Target, a bacterial molybdopterin synthase sulfur carrier subunit: MKILFFGRLKDITGVEEIEINGHENLESLKKFLIEKFPGLRREVFTIAINFEIAGDDIKLKQDDEIALLPPIAGG

Starting binder, a 121-residue nanobody: QVQLQESGGGLVQPGGSLRLSCAASGRTSSTLAMSWFRQAPGKEREFVAVAYLRGGIKFYADSVQGRFTVSRDDAKNTVYLQMNSLKPEDTAVYYCAIYEEDSRTPEPDYWGQGTQVTVSA

Computed backbone of the complex, before any changes:
Amino acid sequence: MKILFFGRLKDITGVEEIEINGHENLESLKKFLIEKFPGLRREVFTIAINFEIAGDDIKLKQDDEIALLPPIAGG
Amino acid sequence: QVQLQESGGGLVQPGGSLRLSCAASGRTSSTLAMSWFRQAPGKEREFVAVAYLRGGIKFYADSVQGRFTVSRDDAKNTVYLQMNSLKPEDTAVYYCAIYEEDSRTPEPDYWGQGTQVTVSA
């Protein structure tokens, strides 16, 4: 699965994107990303899956494209 | 320094359509997203739509989902808002905004001056 980092999140991770083994849910993915990039622990971000904002209970697929977005006003 | 200029507002009947444009001038080399907000008289400014520059990612407020479409023309540094099935409650001043990649806050970094949209019979 491909993970894209937007805005200041790119500065924290040092990369625009990574390719990783699939995770089944957002909780597992977030834990992995924070372990790999500890600076993310203190950040607030929104997750979009395949161009749509993800709900809390979304199941992930191996070929999903995941975007980590900094928060914006209103949304 | 970036300046934003909205255009395309006006008076329209319920059920009608308008297309707003927002042209950016100046330096915009690190744009994260271009967005639309609106403010009705006596109300707080509210989010309408956003288009991120990477990944084709777009989001809409629930009140406009399915009726409004945001798009961009990269060559012209211009964002558009196509508004269909307009309702009286869509009456507001519509603002264009830019969110830079290196922004440190959730607020947009640049705002336009706004364009009035009025929906009435």
């Amino acid at each position: 699965m491909k993970i894209l980092f937007f805005g200041r999140l790119k500065d924290i991770t040092g990369v625009e994107e990574i390719e990783i083994n699939g995770h089944e849910n957002l909780e597992s993915l977030k834990k992995f990303l924070i372990e790999k990039f500890p600076g993310l622990r203190r950040e607030v971000f929104t997750i979009a899956i395949n161009f749509e904002i993800a709900g809390d209970d979304i199941k992930l697929k191996q070929d999903d494209e995941i975007a980590l977005l900094p928060p914006i006003a209103g949304g | 320094q970036v300046q934003l200029q909205e255009s395309g507002g006006g008076l329209v009947q319920p059920g009608g359509s308008l297309r707003l444009s927002c042209a950016a001038s100046g330096r915009t080399s690190s744009t994260l997203a271009m967005s639309w907000f609106r403010q009705a008289p006596g109300k707080e400014r509210e989010f309408v739509a956003v288009a991120y520059l990477r990944g084709g990612i777009k989001f809409y407020a629930d009140s406009v989902q399915g009726r409004f479409t945001v798009s961009r023309d990269d060559a012209k540094n211009t964002v558009y808002l196509q508004m269909n099935s307009l309702k009286p409650e869509d009456t507001a001043v519509y603002y264009c905004a830019i969110y830079e990649e290196d922004s440190r806050t959730p607020e947009p970094d640049y705002w336009g001056q706004g364009t009035q949209v009025t929906v009435s019979a």

The target site combined strand residues Phe6, Ala48 and Leu69, helix residues Arg8 and Lys10, loop residues Gly7, Phe51 and Ile53, and the C-terminal tail from Pro70 to Gly75. The nanobody's CDR2 covered the hydrophobic patch around the target's Phe6 and Leu69, while CDR3 reached the tail and the region from Gly7 to Lys10.

All structures and effects on binding here are computed estimates, not measurements. Numbering runs sequentially along each chain, without an antibody scheme. Every replacement was made in the nanobody, starting from the best design so far, called the baseline.

## Variant 1: two loops

Against the starting baseline, Tyr52Arg + Arg54Lys + Pro106Leu was predicted to bind more weakly. No reliable pose emerged. In CDR2, Tyr52 had rested on the target's Phe6 and Leu69, and Arg54 had touched Phe6 while hydrogen-bonding to the target backbone at Phe5 and Glu16. Pro106 in CDR3 had met the tail. Putting a charge on the hydrophobic patch may have hurt, but the three effects could not be separated.

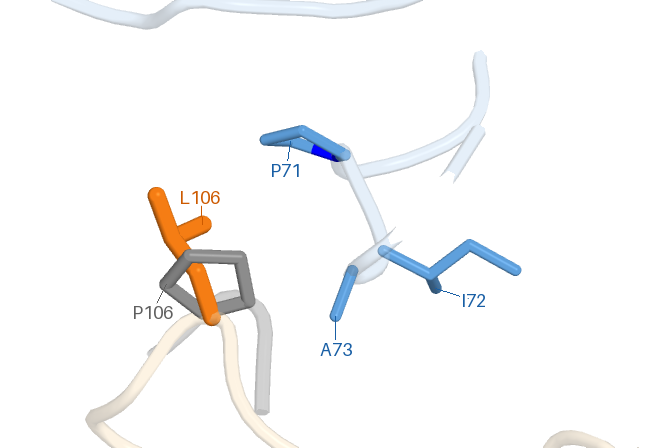
Pro106Leu, laid onto the earlier pose, near target Pro71, Ile72 and Ala73, with the old side chain gray, the new one orange and target residues blue. These views use one predicted model apiece and draw its polar contacts as dashes; the text goes by what most predictions agree on, which may be fewer bonds.

## Variant 2: along the tail

With Phe59His + Ser103Asn + Pro106Gly, predicted binding improved. Phe59 in CDR2 had contacted the target's Glu52, Ile53 and Leu69. Histidine kept Ile53 and added a hydrogen bond to the backbone of Gly74, plausibly a good use of a polar ring beside the tail. Gly106 gave up proline's contact with the target's Ile72 but kept the backbone bond to Ala73. Position 103 only grazed the target's Arg8 either way. All three replacements entered the baseline.

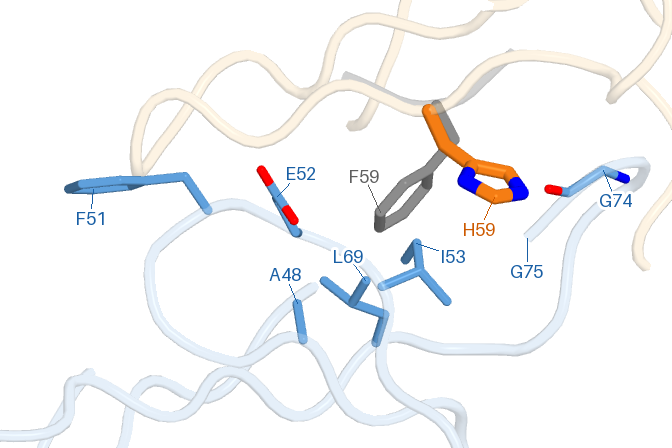
Phe59His among target Glu52, Ile53, Leu69 and Gly74.

## Variant 3: CDR1 and CDR2

Leu32Val + Val50Thr + Arg54Gly led to a large loss of predicted affinity. The model could not place this variant with confidence. Leu32 in CDR1 had leaned on the target's Phe6 and Pro70, whereas Val50 in CDR2 had only brushed Ile72. Shortening the leucine and removing arginine's hydrogen-bonding side chain were both possible causes.

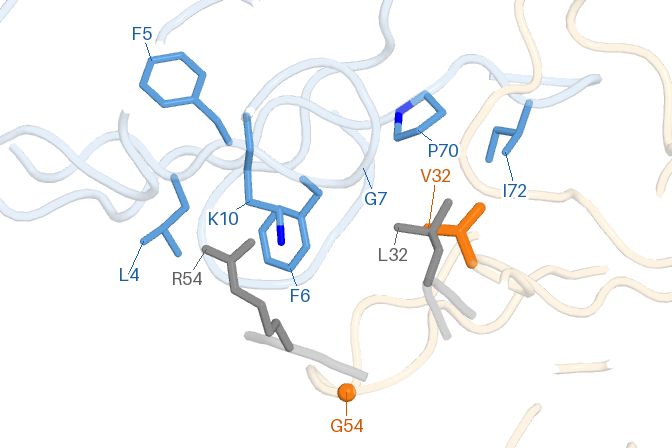
Arg54Gly and Leu32Val near target Phe5, Phe6, Lys10 and Pro70.

## Variant 4: positions 29, 54 and 58

Modelled with the target, Ser29Asp + Arg54Gln + Lys58Ala seemed a much weaker binder. Again, the pose was uncertain. Ser29 in CDR1 had made no consistent contact, and Lys58 in CDR2 had scarcely reached the target's Phe51. Arg54 had the most contacts to lose, though the others could have mattered through loop shape or charge.

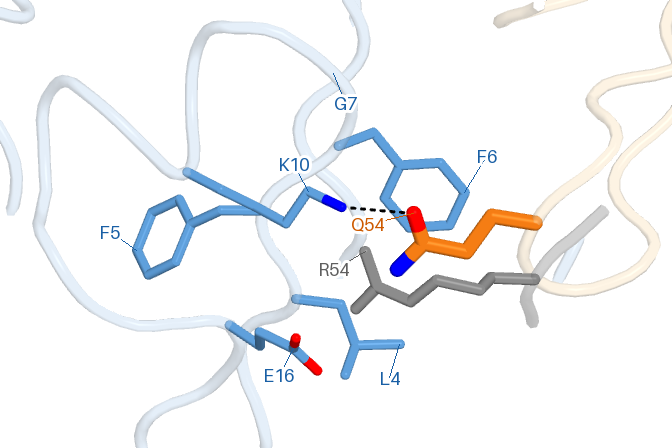
Arg54Gln beside target Phe5, Phe6, Lys10 and Glu16.

## Variant 5: the hydrophobic patch

The Ile57Thr variant was dropped, with far worse predicted binding. Ile57 in CDR2 had nestled among the target's Phe6, Ala48, Phe51 and Leu69, and this replacement alone left no dependable pose. Threonine is smaller and carries a hydroxyl, which would probably be costly to bury among nonpolar side chains.

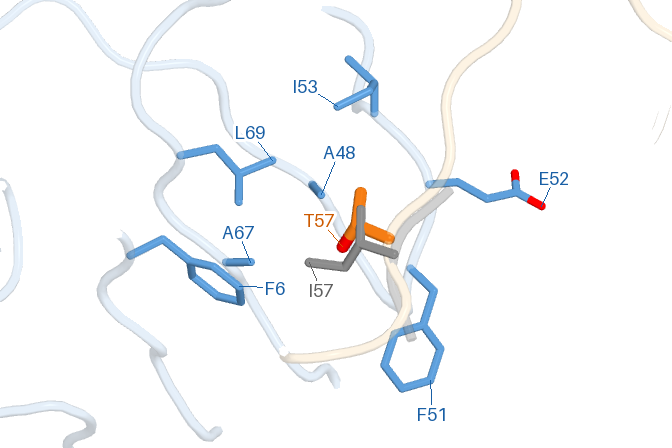
Ile57Thr among target Phe6, Ala48, Phe51 and Leu69.

## Variant 6: across CDR2

Next to the baseline, Val50Glu + Arg54Tyr + Gly55Trp was predicted to be much weaker. No convincing complex formed. Gly55 had been lightly touching the target's Phe6, Phe51 and Glu65. Two new aromatic side chains may have crowded that surface, and Glu50 may have brought a charge too near the target's Ile72.

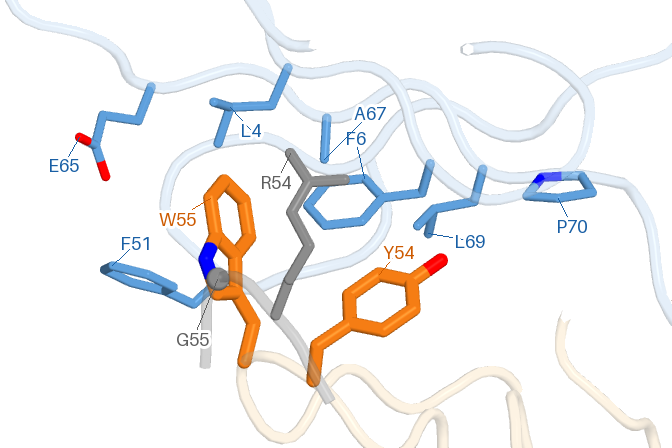
Gly55Trp and Arg54Tyr near target Phe6, Phe51 and Glu65.

## Variant 7: a CDR3 charge

With Glu101Gln, predicted binding got worse. Glutamine kept the hydrogen bonds to the target backbone at Gly7 and Arg8, but lost glutamate's salt bridge with Lys10. Since the two side chains are nearly the same shape, the negative charge was probably what mattered.

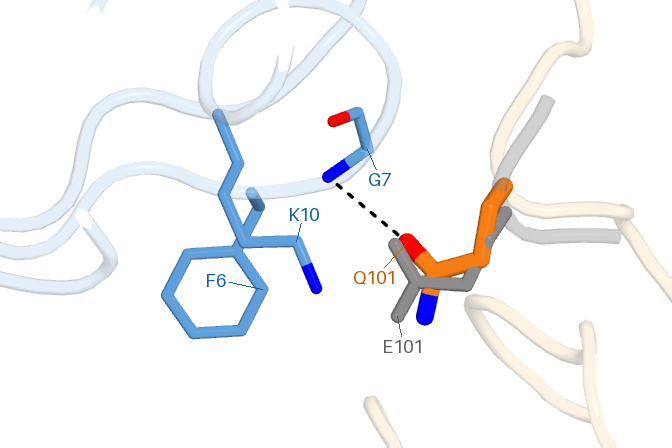
Glu101Gln beside target Gly7 and Lys10.

## Variant 8: positions 52, 54 and 55

Tyr52Phe + Arg54Ser + Gly55Asp produced a steep fall in predicted affinity. Its binding geometry was unresolved. In the baseline, Tyr52 lay against the target's Phe6, Leu69 and Ile72 and hydrogen-bonded to the backbone of Gly75. Phenylalanine lacks the hydroxyl for such a bond, serine lacks arginine's reach, and aspartate adds charge near Phe6. Any of these could have contributed.

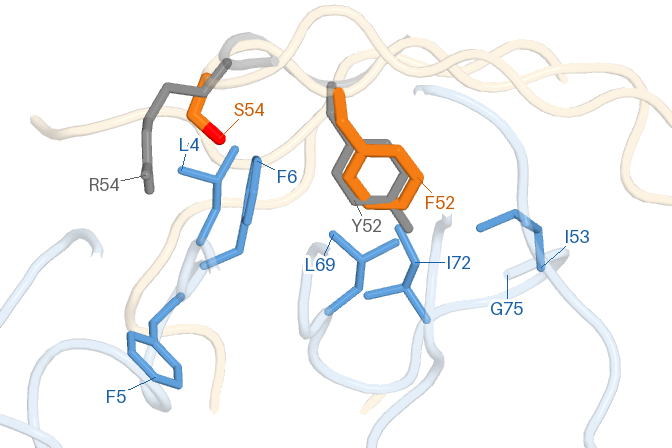
Tyr52Phe and Arg54Ser, laid onto the earlier pose, near target Phe5, Phe6, Leu69, Ile72 and Gly75.

## Variant 9: an amide at 54

Modelled on its own, Arg54Gln appeared to weaken binding. Glutamine still touched the target's Phe6 but lost the backbone bonds to Phe5 and Glu16. Those bonds apparently outweighed any relief from removing a positive charge near the target's Lys10. The loss was smaller than in variant 4, suggesting that the other replacements there had added to the damage.

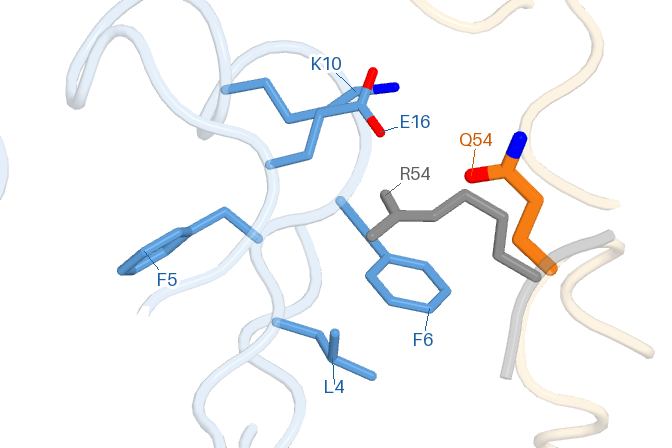
Arg54Gln near target Phe5, Phe6, Lys10 and Glu16.

## Variant 10: a ring at 54

Arg54Tyr was set aside, as it was predicted to bind less well. Tyrosine contacted the target's Leu4, Phe6, Phe51 and Ala67 and hydrogen-bonded to Glu65. However, arginine's backbone bonds disappeared, and the nanobody's Tyr52 and Ile57 both lost touch with Phe6. A well-connected new side chain may not pay off if it disturbs its neighbours.

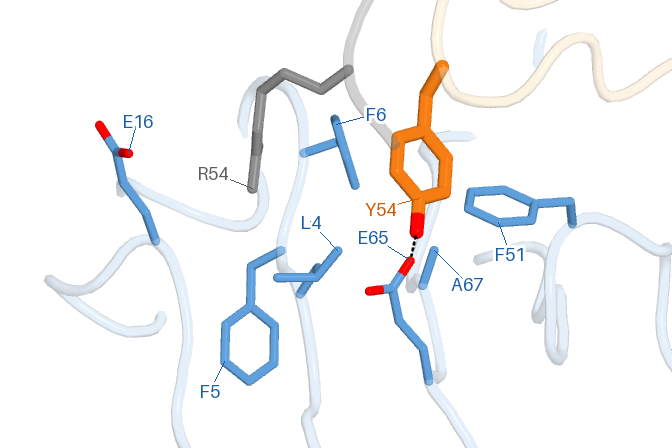
Arg54Tyr among target Leu4, Phe6, Phe51, Glu65 and Ala67.

## Variant 11: all three loops

Compared with the baseline, Ser35Thr + Gly55Ala + Tyr99Ile was a stronger predicted binder. Alanine's methyl group turned a glancing contact with the target's Phe6 into real packing, although the nanobody's Leu32 and Tyr52 left that ring. Ile99 in CDR3 kept tyrosine's contact with the target's Ile72 but lost its backbone bond to Ala73. Thr35 in CDR1 now just reached Ile72, Val50 settled against it, and Tyr52 bonded to the target backbone at Pro70.

A closer fit around Phe6 and Ile72 may explain the gain, though no single replacement could be credited. All three were carried forward.

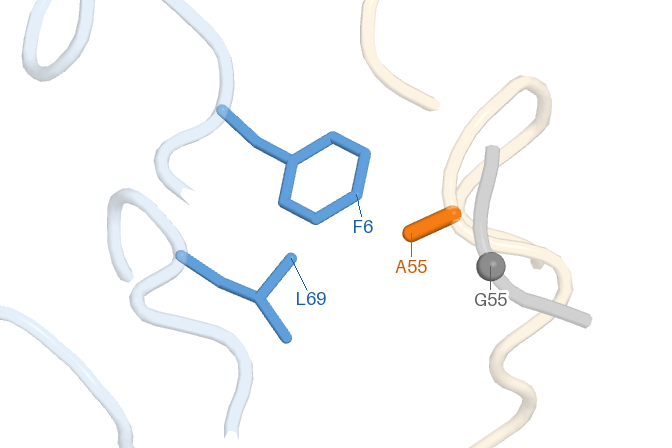
Gly55Ala beside target Phe6 and Leu69.

## Variant 12: one carbon at 57

With Ile57Val, modelled binding got better, and valine joined the baseline. Both side chains contacted the target's Ala48, Phe51, Ile53 and Leu69. The nanobody's Arg104 no longer sat near the target's like-charged Arg8, but the contacts offered no clear explanation. Because valine is about the size of threonine, the result suggested that polarity had been the problem in variant 5.

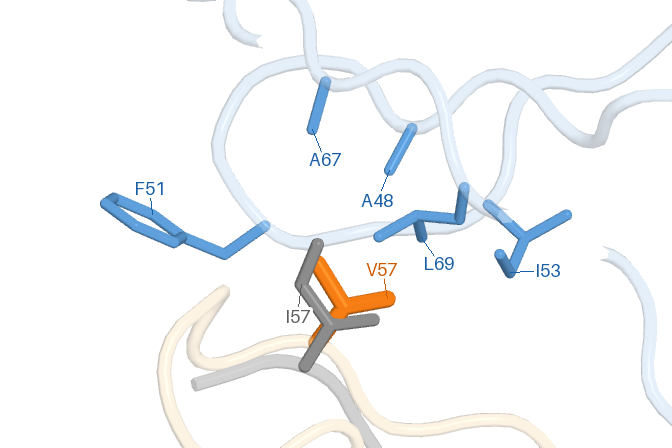
Ile57Val among target Ala48, Phe51, Ile53 and Leu69.

## Variant 13: positions 57, 105 and 106

Val57Leu + Thr105Ser + Gly106His brought a large drop in predicted affinity. Leucine traded the target's Leu69 for Glu52, perhaps because its different branching fitted the patch poorly. Ser105 lost threonine's faint contact with the target's Ala73. His106 kept the backbone bond to Ala73 and added packing and a hydrogen bond with Arg8, evidently too little to rescue the combination.

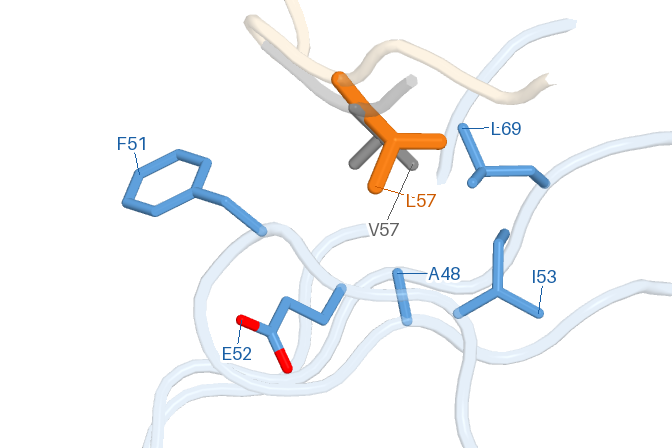
Val57Leu among target Ala48, Phe51, Glu52, Ile53 and Leu69.

## Variant 14: an indole at 50

In the modelled complex, Val50Trp looked a far weaker binder. Tryptophan kept valine's contact with the target's Ile72 and also reached Ile53, while the nanobody's His59 lost its hold on Ile53. The large ring probably intruded on space that was already well filled.

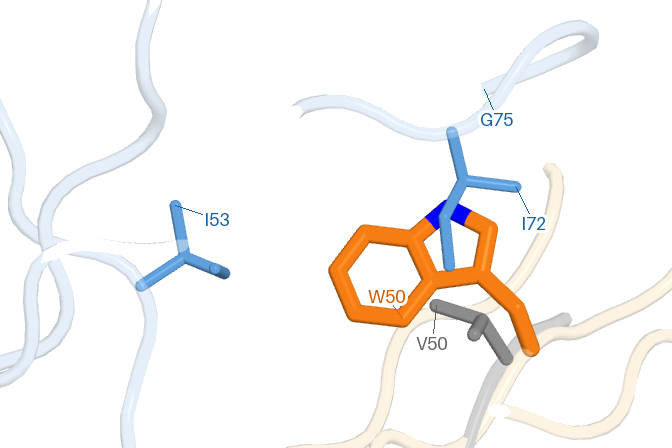
Val50Trp near target Ile53, Ile72 and Gly75.

## Variant 15: positions 50, 54 and 55

Val50Phe + Arg54Ser + Ala55Asn was discarded, with much poorer predicted binding. The contacts did little to explain it: Phe50 still met the target's Ile72, and Ser54 and Asn55 both touched Phe6. Arg54 no longer showed its backbone bonds in this baseline. Bulk at position 50 was a reasonable suspect, given the tryptophan result.

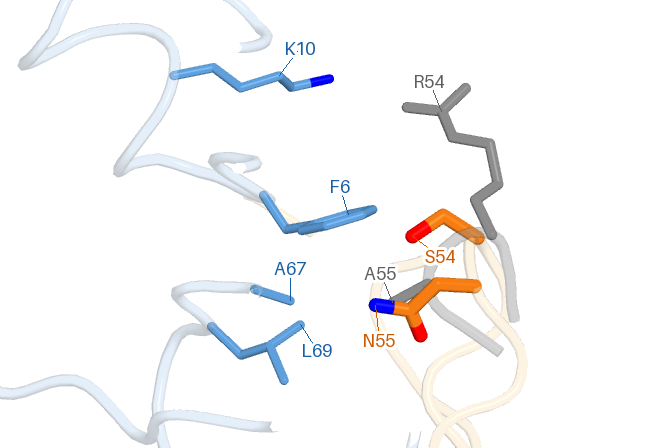
Ala55Asn and Arg54Ser near target Phe6, Lys10 and Leu69.

## Variant 16: positions 50, 53 and 104

Against the baseline, Val50Thr + Leu53Val + Arg104Glu was predicted to bind more strongly. Thr50 preserved valine's size and its contact with the target's Ile72. The nanobody's position 53 made no lasting contact before or after. Glu104 only skimmed the target's Arg8, as arginine had, but a negative charge might suit that basic neighbourhood better. The contacts did not reveal which replacement helped, and all three were kept.

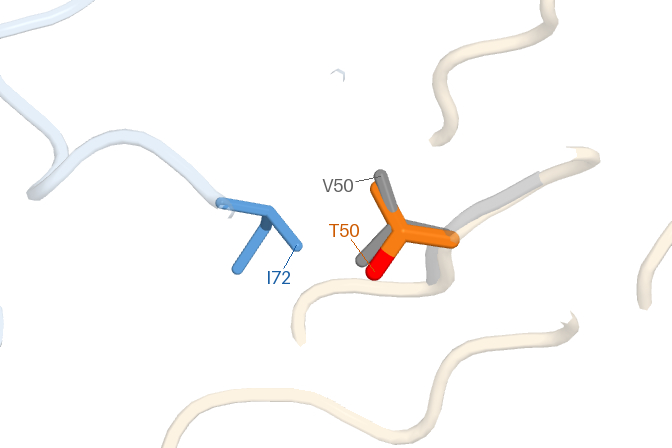
Val50Thr beside target Ile72.

## What the target favored

Variant 16 was the best design overall, with a confidently modelled interface and far better predicted binding than the start.

Final sequence: QVQLQESGGGLVQPGGSLRLSCAASGRTSSTLAMTWFRQAPGKEREFVATAYVRAGVKHYADSVQGRFTVSRDDAKNTVYLQMNSLKPEDTAVYYCAIIEEDNETGEPDYWGQGTQVTVSA

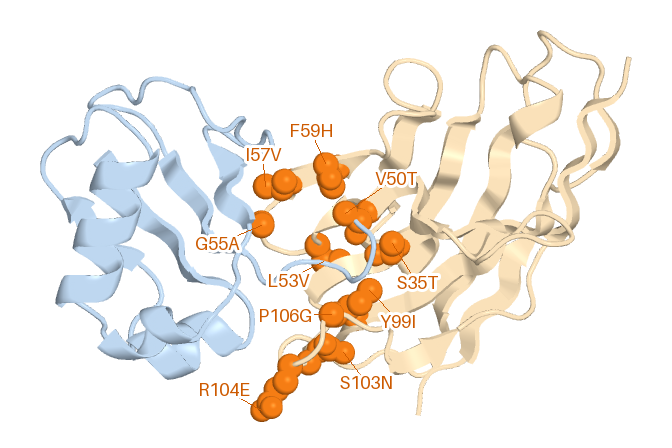
The whole final complex, with the target pale blue, the nanobody pale orange and side chains that differ from the start as orange spheres.

The predictions favored compact side chains on the target's hydrophobic surfaces. The clearest case was valine at nanobody position 57, against the target's Ala48, Phe51, Ile53 and Leu69. Nanobody Ala55 covered the target's Phe6, and His59 met Ile53, though both arrived with other replacements.

The target's tail carried much of the remaining interface. Its Ile72 was surrounded by the nanobody's framework Phe47, a small Thr50, Tyr52 and Ile99. Nanobody Leu32 rested on the target's Pro70, while Tyr52 and Gly106 hydrogen-bonded to the tail's backbone.

Near the target's Arg8 and Lys10, the predictions preferred glutamate to glutamine at nanobody position 101, although the final model retained only its bond to the backbone of Gly7. They also favored keeping Arg54, despite its nearness to Lys10 and few final contacts. The things to avoid were a polar side chain at 57, a bulky ring at 50, and new contacts gained by displacing well-placed neighbours.